# Mutating a nanobody against a PrcB family protein

The target is a protease complex subunit PrcB family protein from Bacillales: MKGKSILAVALTLQVLAAYPVQAAVTSTPQTTTNAILVNGEQSSLAKAPILVQQRTYVTAEDASRILGGTWKQDATNGEMKLAKGTLTFQLVTGKVALNGKWLLDGQGAIVRDKQVYVPLRWMAEQAGHQITWNAEKKAVEIVMAGEESAFTLVDADKLTEQERTFIESVKEQQGIHKQGDLYVIARGSSPNPGYGLQVTKVEQSLEQLFVYVKQTQPDPGKMYPQVISYPYLTAKVKLPPYTTISFLDAETKKPLFPTEGNGSR

The starting binder is a nanobody (VHH): EVQLVESGGGVVQPGGSLRLSCAASGSTSIERINAWYRQAPGKQRELVALITSDGRINSADSVKGRFTISRVNAKDTVYLQMNSLRPEDTALYYCYMLLRRYNEYHEYWGQGTLVTVSS

Co-folded model of the target and the binder:
Amino acid sequence: MKGKSILAVALTLQVLAAYPVQAAVTSTPQTTTNAILVNGEQSSLAKAPILVQQRTYVTAEDASRILGGTWKQDATNGEMKLAKGTLTFQLVTGKVALNGKWLLDGQGAIVRDKQVYVPLRWMAEQAGHQITWNAEKKAVEIVMAGEESAFTLVDADKLTEQERTFIESVKEQQGIHKQGDLYVIARGSSPNPGYGLQVTKVEQSLEQLFVYVKQTQPDPGKMYPQVISYPYLTAKVKLPPYTTISFLDAETKKPLFPTEGNGSR
Amino acid sequence: EVQLVESGGGVVQPGGSLRLSCAASGSTSIERINAWYRQAPGKQRELVALITSDGRINSADSVKGRFTISRVNAKDTVYLQMNSLRPEDTALYYCYMLLRRYNEYHEYWGQGTLVTVSS
């Protein structure tokens, strides 16, 4: 498979520059003004998407930005490197390979107006993302799959008895508590069970992992039992080398708990 | 799926006693608040009694000294012992649970069991 690129190198450049993009069209494509949202944010596209057989196609360059990959091509093949694998599109035949294995049911690229268009939904699904249609917004919505994270929320009932005993020993004390790779983010005493915590974002910048946490308030439309509660979150944390972790208030961007000991305690 | 099933309701004379039971299925969390609520005809649903995971109890003033909530964790069962019943205790009694799942609290309601106090 990789040997085919050698035969086409010189011919490839001249074919792409000189020839109309007619061979891959199997139906009458229509441009669309439908939006593409990634994690709720509208994507900026260099070219309008096209619809082919009710499938949304975008240029390969636009797809690489949308999906967080890189695109390169010659006259016969295009290659999209994604986090989950590399897709190879044969531009003339419409065949597609994943990690060097040709797919019988894959969706190929279309060459039109000297542009390579790729099937956005199929590619997002191969990358492990969720994709849906939002009729109210007239938009294709993509929710990017989480990468394997250094920070993973876990339910307390999936933890060991020793880990649950640790939670009980610390949950009343506001702060960040650690035992091994288990972190307990404890809000401390709250007037009723309607108070909570929500991780809104986890990001790494340089050698720091930032965990943004919102201290949530009771839903005003609900009545809660008037008993003291101790809201907390539990997470497993596996930091990359030389990386520290910081917990920040999602609204103020300052330390989540403004006392000494906030952090890796 | 968490489900709550009440039992023990019925007709009783004033001054009598009943014991309501609530069995939970599908629950695996150790963090929960169990409660009984009631709704009399034409009235809003009101808290009768609650018990927290650590055993703290709170009861409505109208039932203090007469009603006792308890829980047997090994059976995932919550009880309401109702003594010295009065006609104004006539209501549909609901089992309630506030359960911590996926780092959030979720509420669950039973279907209700009718208690009628009449001569």

At the outset, the binder's CDR1 meets target Arg164, Glu168, Lys171, Pro193 and Tyr232. CDR2 lies against target loop residues Val227 and Ile228, while CDR3 reaches target Asp155, Pro193 and the strand bearing Tyr232 and Leu233.

All structures and outcomes here are computed, and none has been checked by experiment. Numbering is sequential along each chain, with no antibody scheme, and residues belong to the binder unless marked as the target's.

## 1. N58Y

Asn58 in CDR2 only grazes target Gln226. What does a larger, aromatic side chain do here?

It is predicted to be harmful. The mutant has no reliable pose, so contacts cannot say why. The starting design remains the current lead.

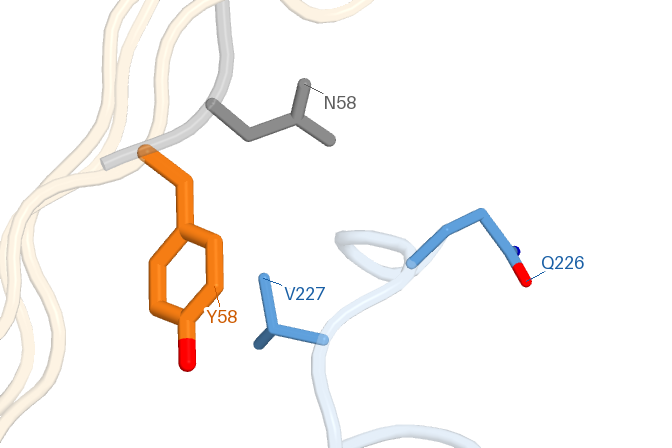
N58Y beside target Gln226 and Val227, with the old side chain gray, the new one orange and target residues blue. The close-ups each come from a single predicted structure, whose polar contacts are dashed; a bond that most other predictions lack is treated as absent in the text.

## 2. I33Y+N103K

Ile33 in CDR1 rests on target Pro193, and Asn103 in CDR3 on target Leu233. How do tyrosine and lysine fare in their places?

Together they are expected to hurt, and the binder's placement becomes uncertain. Either larger side chain might crowd its site, but their effects cannot be separated.

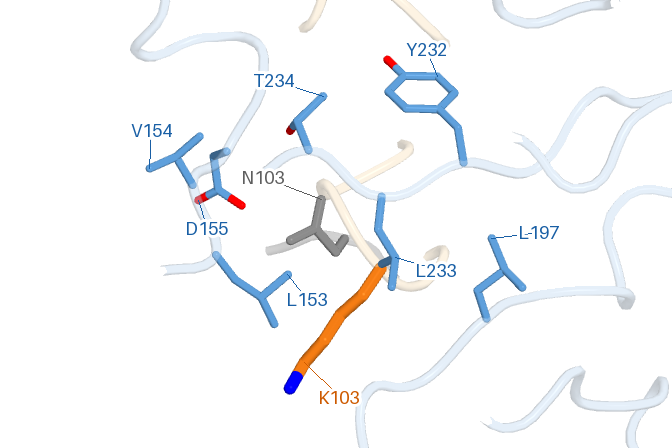
N103K laid onto the earlier pose, near target Val154, Asp155, Leu233 and Thr234.

## 3. Y105W+E107Q

In CDR3, Tyr105 brushes target Pro193, and Glu107 has no lasting target contact. What follows from enlarging the ring and removing the charge?

The pair is predicted to be helpful and enters the current lead. Trp105 still only brushes the proline, but Gln107 lies against target Lys222 and hydrogen bonds to the backbone of target Met223. As the pose shifts, framework Tyr37 and Arg45 meet that methionine, and Tyr96 bonds to its backbone. Thr52, Arg56 and Tyr102 each give up a contact. The new hold on this loop probably outweighs those losses, though neither mutation is tested alone.

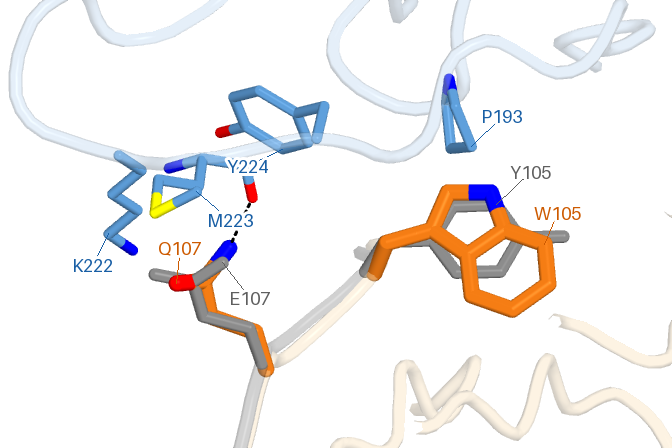
Y105W+E107Q near target Pro193, Lys222 and Met223, with the old binder laid onto the new pose.

## 4. R56Y+N103F

Arg56 in CDR2 skims target Val227 and Ile228. Asn103 now hydrogen bonds to the backbones of target Val154 and Thr234, bonds through its own backbone to target Asp155, and touches target Leu233. What if both become aromatic?

This mutant is expected to hurt. In a shifted pose, Tyr56 meets target Val227, and Phe103 lies against target Leu153, Val154, Asp155 and Leu233. The hydrogen bonds at 103 are gone, and broader packing may not repay their loss.

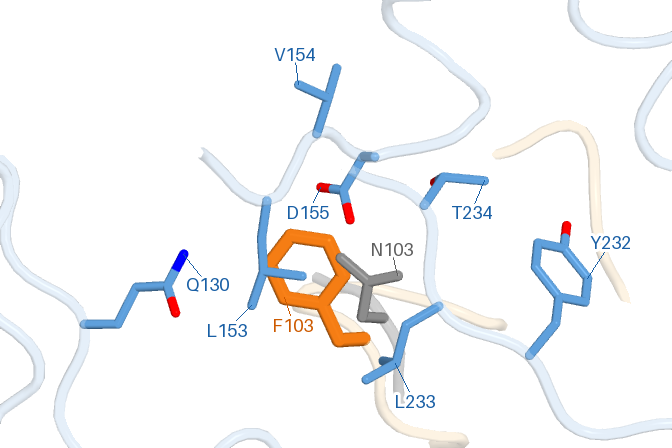
N103F among target Leu153, Val154, Asp155 and Leu233.

## 5. R100N+Y102D

In CDR3, Arg100 leans on target Tyr232 and hydrogen bonds to its backbone, while the backbone of Tyr102 bonds to target Asp155. How do two shorter residues compare?

They are predicted to be very harmful, and no dependable pose emerges. Asparagine may lack arginine's reach, and Asp102 could repel target Asp155.

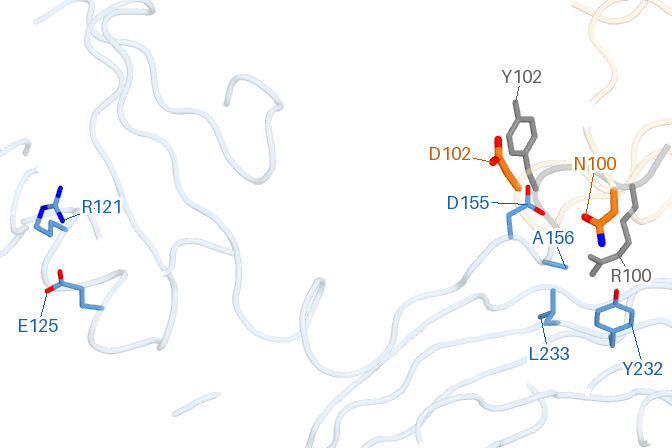
R100N+Y102D near target Asp155, Tyr232 and Leu233.

## 6. R56S+Y96K

Arg56 lightly touches target Val227 and Ile228. Tyr96 in CDR3 bonds to the backbone of target Met223 and rests on target Pro225. What comes of substituting serine and lysine?

The combination is predicted to be harmful. The pose moves, Ser56 finds no steady partner, and Lys96 keeps the hydrogen bond but loses the proline contact. Aromatic rings fit well against proline, so that loss may contribute.

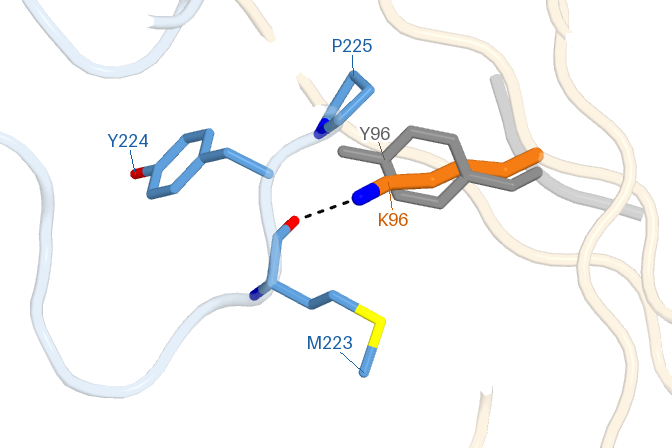
Y96K beside target Met223, Tyr224 and Pro225.

## 7. L50T+R100I

Leu50 in CDR2 sits against target Val227, and Arg100 holds target Tyr232. What is the effect of two β-branched replacements?

They are expected to hurt badly. With no trustworthy pose, only chemistry suggests why: threonine offers less nonpolar surface than leucine, and isoleucine's side chain cannot donate a hydrogen bond.

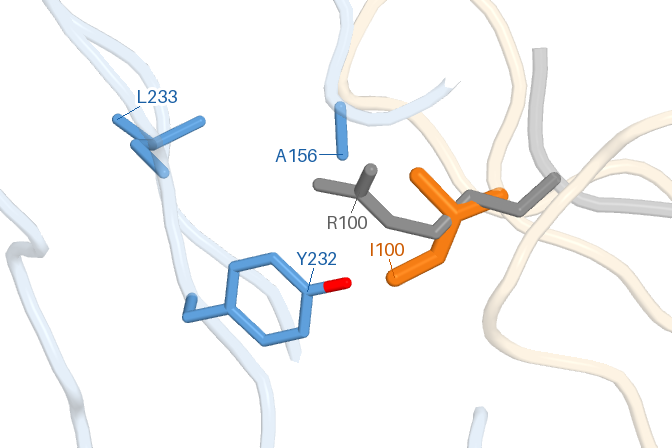
R100I near target Ala156, Tyr232 and Leu233.

## 8. R100N+N103Y

Arg100 bonds to the target backbone at Tyr232, and Asn103 does so at target Val154 and Thr234. What happens when the first shrinks and the second grows?

The result is predicted to be very harmful, with the pose left unresolved. The mutant plausibly disrupts two neighboring sets of hydrogen bonds at once.

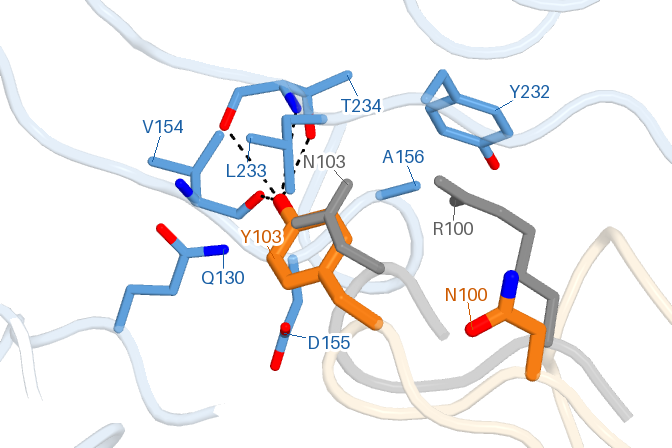
R100N+N103Y near target Val154, Tyr232 and Thr234.

## 9. N103E

Asn103 lies on target Leu233 amid hydrogen bonds to target Val154, Asp155 and Thr234. How does glutamate perform there?

This single mutation is expected to hurt, and it yields no reliable pose. An amide can donate hydrogen bonds to backbone carbonyls, whereas a carboxylate cannot. That difference, the extra length or repulsion from target Asp155 could be responsible.

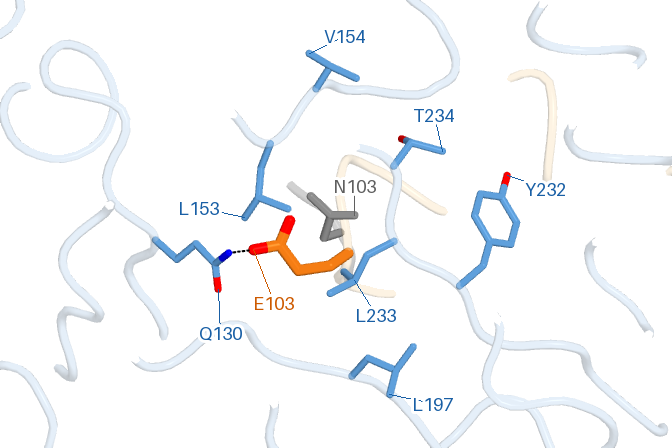
N103E beside target Val154, Leu233 and Thr234.

## 10. Y96G+R100N

Tyr96 engages target Met223 and Pro225, and Arg100 engages target Tyr232. Where does trimming both leave the design?

Doing so is predicted to be very harmful, and the binder cannot be placed with confidence. Glycine removes the ring and may loosen CDR3. All three mutants carrying R100N fall far behind, which implicates it without isolating it.

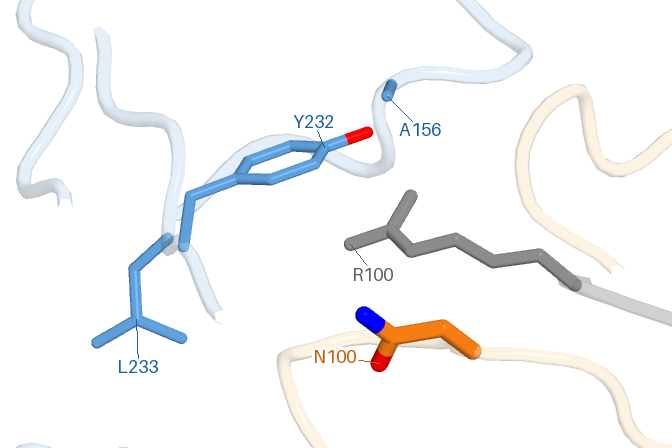
R100N beside target Ala156, Tyr232 and Leu233.

## 11. L50W

Leu50 makes a nonpolar contact with target Val227. What does the much bulkier tryptophan do?

It is expected to help, and L50W joins the current lead. Trp50 spans target Pro225 and Val227, while framework Leu47 gains contact with target Pro225, and Ile30 with target Arg164. The broad indole ring probably covers the nonpolar stretch of loop more fully than leucine can.

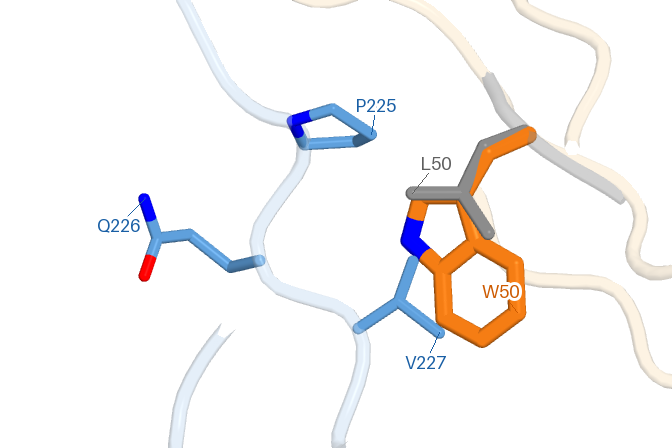
L50W near target Pro225, Gln226 and Val227, with the old binder laid onto the new pose.

## 12. T28I+R100K

Thr28 in CDR1 grazes target Asp157, and Arg100 both rests on target Tyr232 and bonds to its backbone. What if 28 turns nonpolar while 100 keeps its charge as lysine?

The pair is expected to hurt greatly. Ile28 has no stable contact, and Lys100 keeps the backbone bond but loses the packing. Glu31 also loses its salt bridge to target Lys171, and Leu98 its contact with target Pro225. Arginine's flat guanidinium group may matter beyond its charge, although T28I could share the blame.

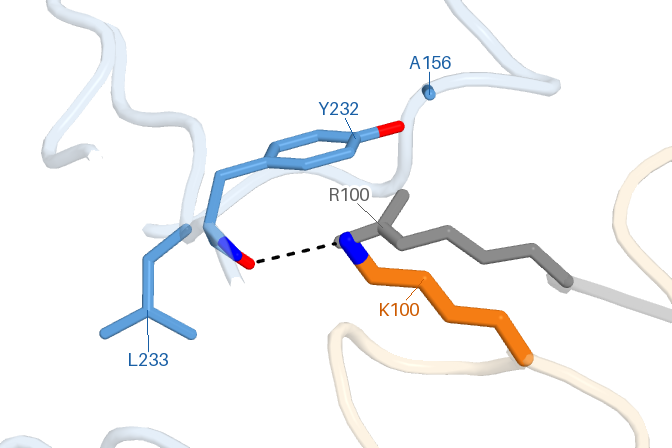
R100K near target Ala156, Tyr232 and Leu233.

## 13. I30G

Ile30 in CDR1 touches target Arg164 and bonds through its backbone to target Asp157. What follows from removing its side chain?

The mutation is predicted to be harmless but brings no gain, so it is not kept. The pose shifts, Gly30 makes no steady contact, and Glu31 no longer presses against target Tyr232. These contacts apparently contribute little.

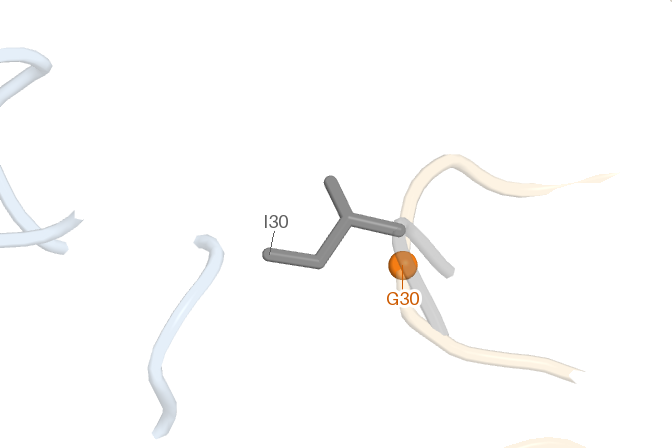
I30G, with the old binder laid onto the new pose and no target residue close enough to draw.

## 14. I33T

Ile33 now contacts both target Pro193 and Val227. How does threonine, also branched but smaller and polar, compare?

On its own it is predicted to be very harmful, leaving no dependable pose. A likely reason is that it puts a hydroxyl between two nonpolar target residues while filling less of the space.

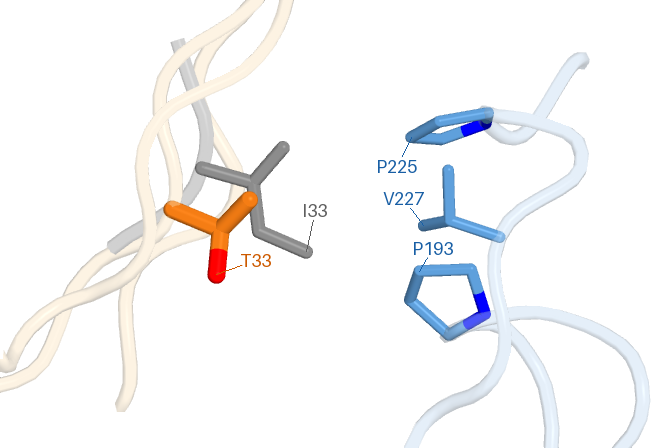
I33T near target Pro193, Pro225 and Val227.

## 15. S29P+R32Y

In CDR1, Ser29 hydrogen bonds to target Asp157, and Arg32 has no consistent target partner. What do proline and tyrosine bring?

They are predicted to be helpful, and both pass into the current lead. Pro29 only skims target Asp157 and Tyr32 makes no steady contact, so local contacts do not explain the gain. Elsewhere, Arg56 regains its bond to the backbone of target Ile228, and Tyr102 its packing against target Asp155. A stiffer CDR1 is one possible cause.

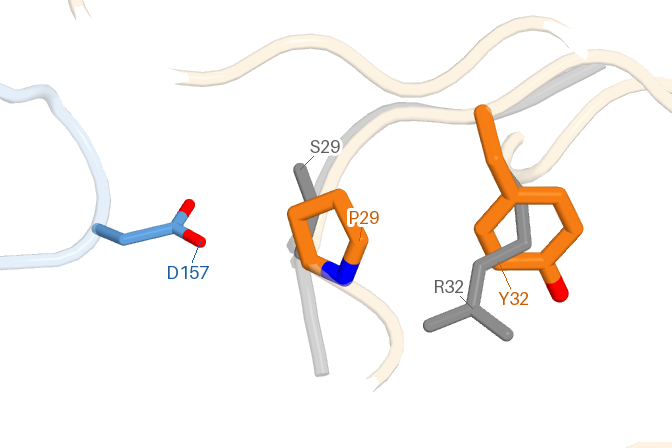
S29P+R32Y with target Asp157.

## 16. I30L+Y96F

Ile30 contacts target Asp157 and Arg164, while Tyr96 rests on target Pro225 and bonds to the backbone of target Met223. What results from moving a methyl branch and deleting a hydroxyl?

These changes are predicted to be harmless, about level with the current lead, which stays as it is. Leu30 preserves the old contacts, and Phe96 stays on the proline without the hydrogen bond. The ring at 96 seems to matter more than its hydroxyl.

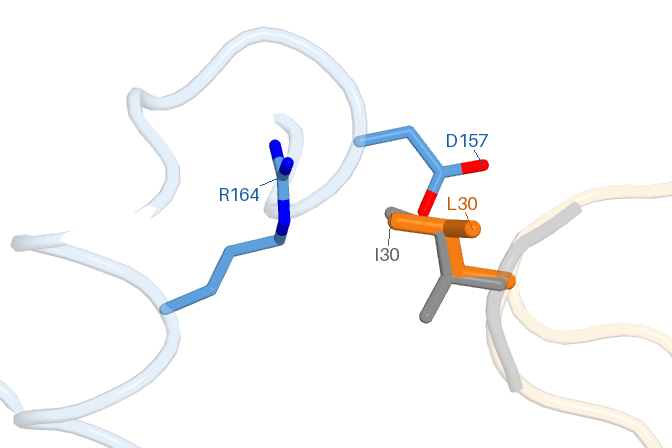
I30L near target Asp157 and Arg164, with the old binder laid onto the new pose.

## 17. Y96F+Q107N

Tyr96 and Gln107 both bond to the backbone of target Met223, and they touch target Pro225 and Lys222, respectively. What if Y96F comes with a shorter amide at 107?

This pairing is expected to hurt severely. Phe96 keeps the proline contact, but Asn107 scarcely reaches target Lys222, Met223 and Tyr224. Trp50 slips off target Pro225, and Arg100 and Asn103 each lose a hydrogen bond. Since Y96F is tolerated alongside I30L, suspicion falls on Q107N, or on losing both bonds to target Met223 together.

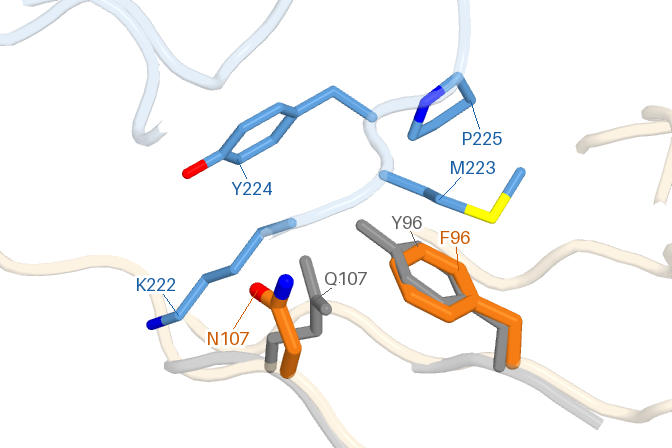
Y96F+Q107N beside target Lys222, Met223, Tyr224 and Pro225.

## The best design and what the target wants

The best design is mutant 15, which carries S29P+R32Y+L50W+Y105W+E107Q: EVQLVESGGGVVQPGGSLRLSCAASGSTPIEYINAWYRQAPGKQRELVAWITSDGRINSADSVKGRFTISRVNAKDTVYLQMNSLRPEDTALYYCYMLLRRYNEWHQYWGQGTLVTVSS

Together these mutations are predicted to be very helpful relative to the start, and the interface is modelled with confidence.

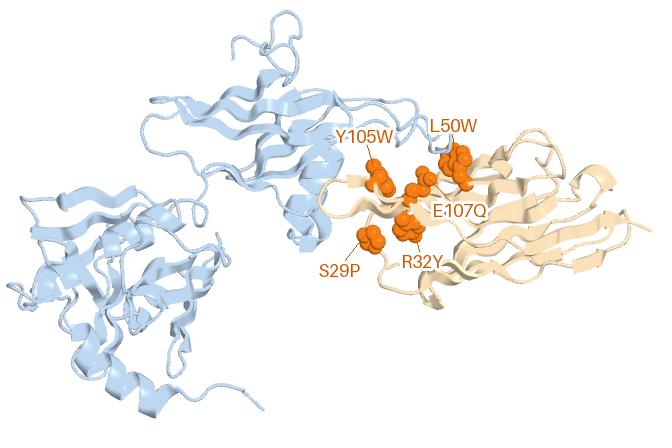
The final complex, with the target pale blue, the binder pale orange and side chains that differ from the start as orange spheres.

The predictions favor nonpolar cover for target Pro193, Pro225 and Val227: isoleucine at 33, tryptophan at 50 and probably an aromatic ring at 96, supported by Leu47 and Leu98. Framework Tyr37, Arg45 and Trp109 add packing around target Met223.

They also favor side chains of suitable length and shape that hydrogen bond to the target's backbone: Arg100 at target Tyr232, Asn103 at target Val154 and Thr234, and Gln107 at target Met223. Every mutant that replaces Arg100 fares far worse, though each carries a second mutation. Pro29, Tyr32, Trp105 and Gln107 arrive in pairs, so their separate worth is unknown, while position 30 tolerates both glycine and leucine.

The predictions argue against replacing Arg100 or Asn103, placing threonine at 33 or tyrosine at 58, and probably shortening Gln107. Added bulk looks most useful where it extends a nonpolar contact without displacing a bond to the target's backbone.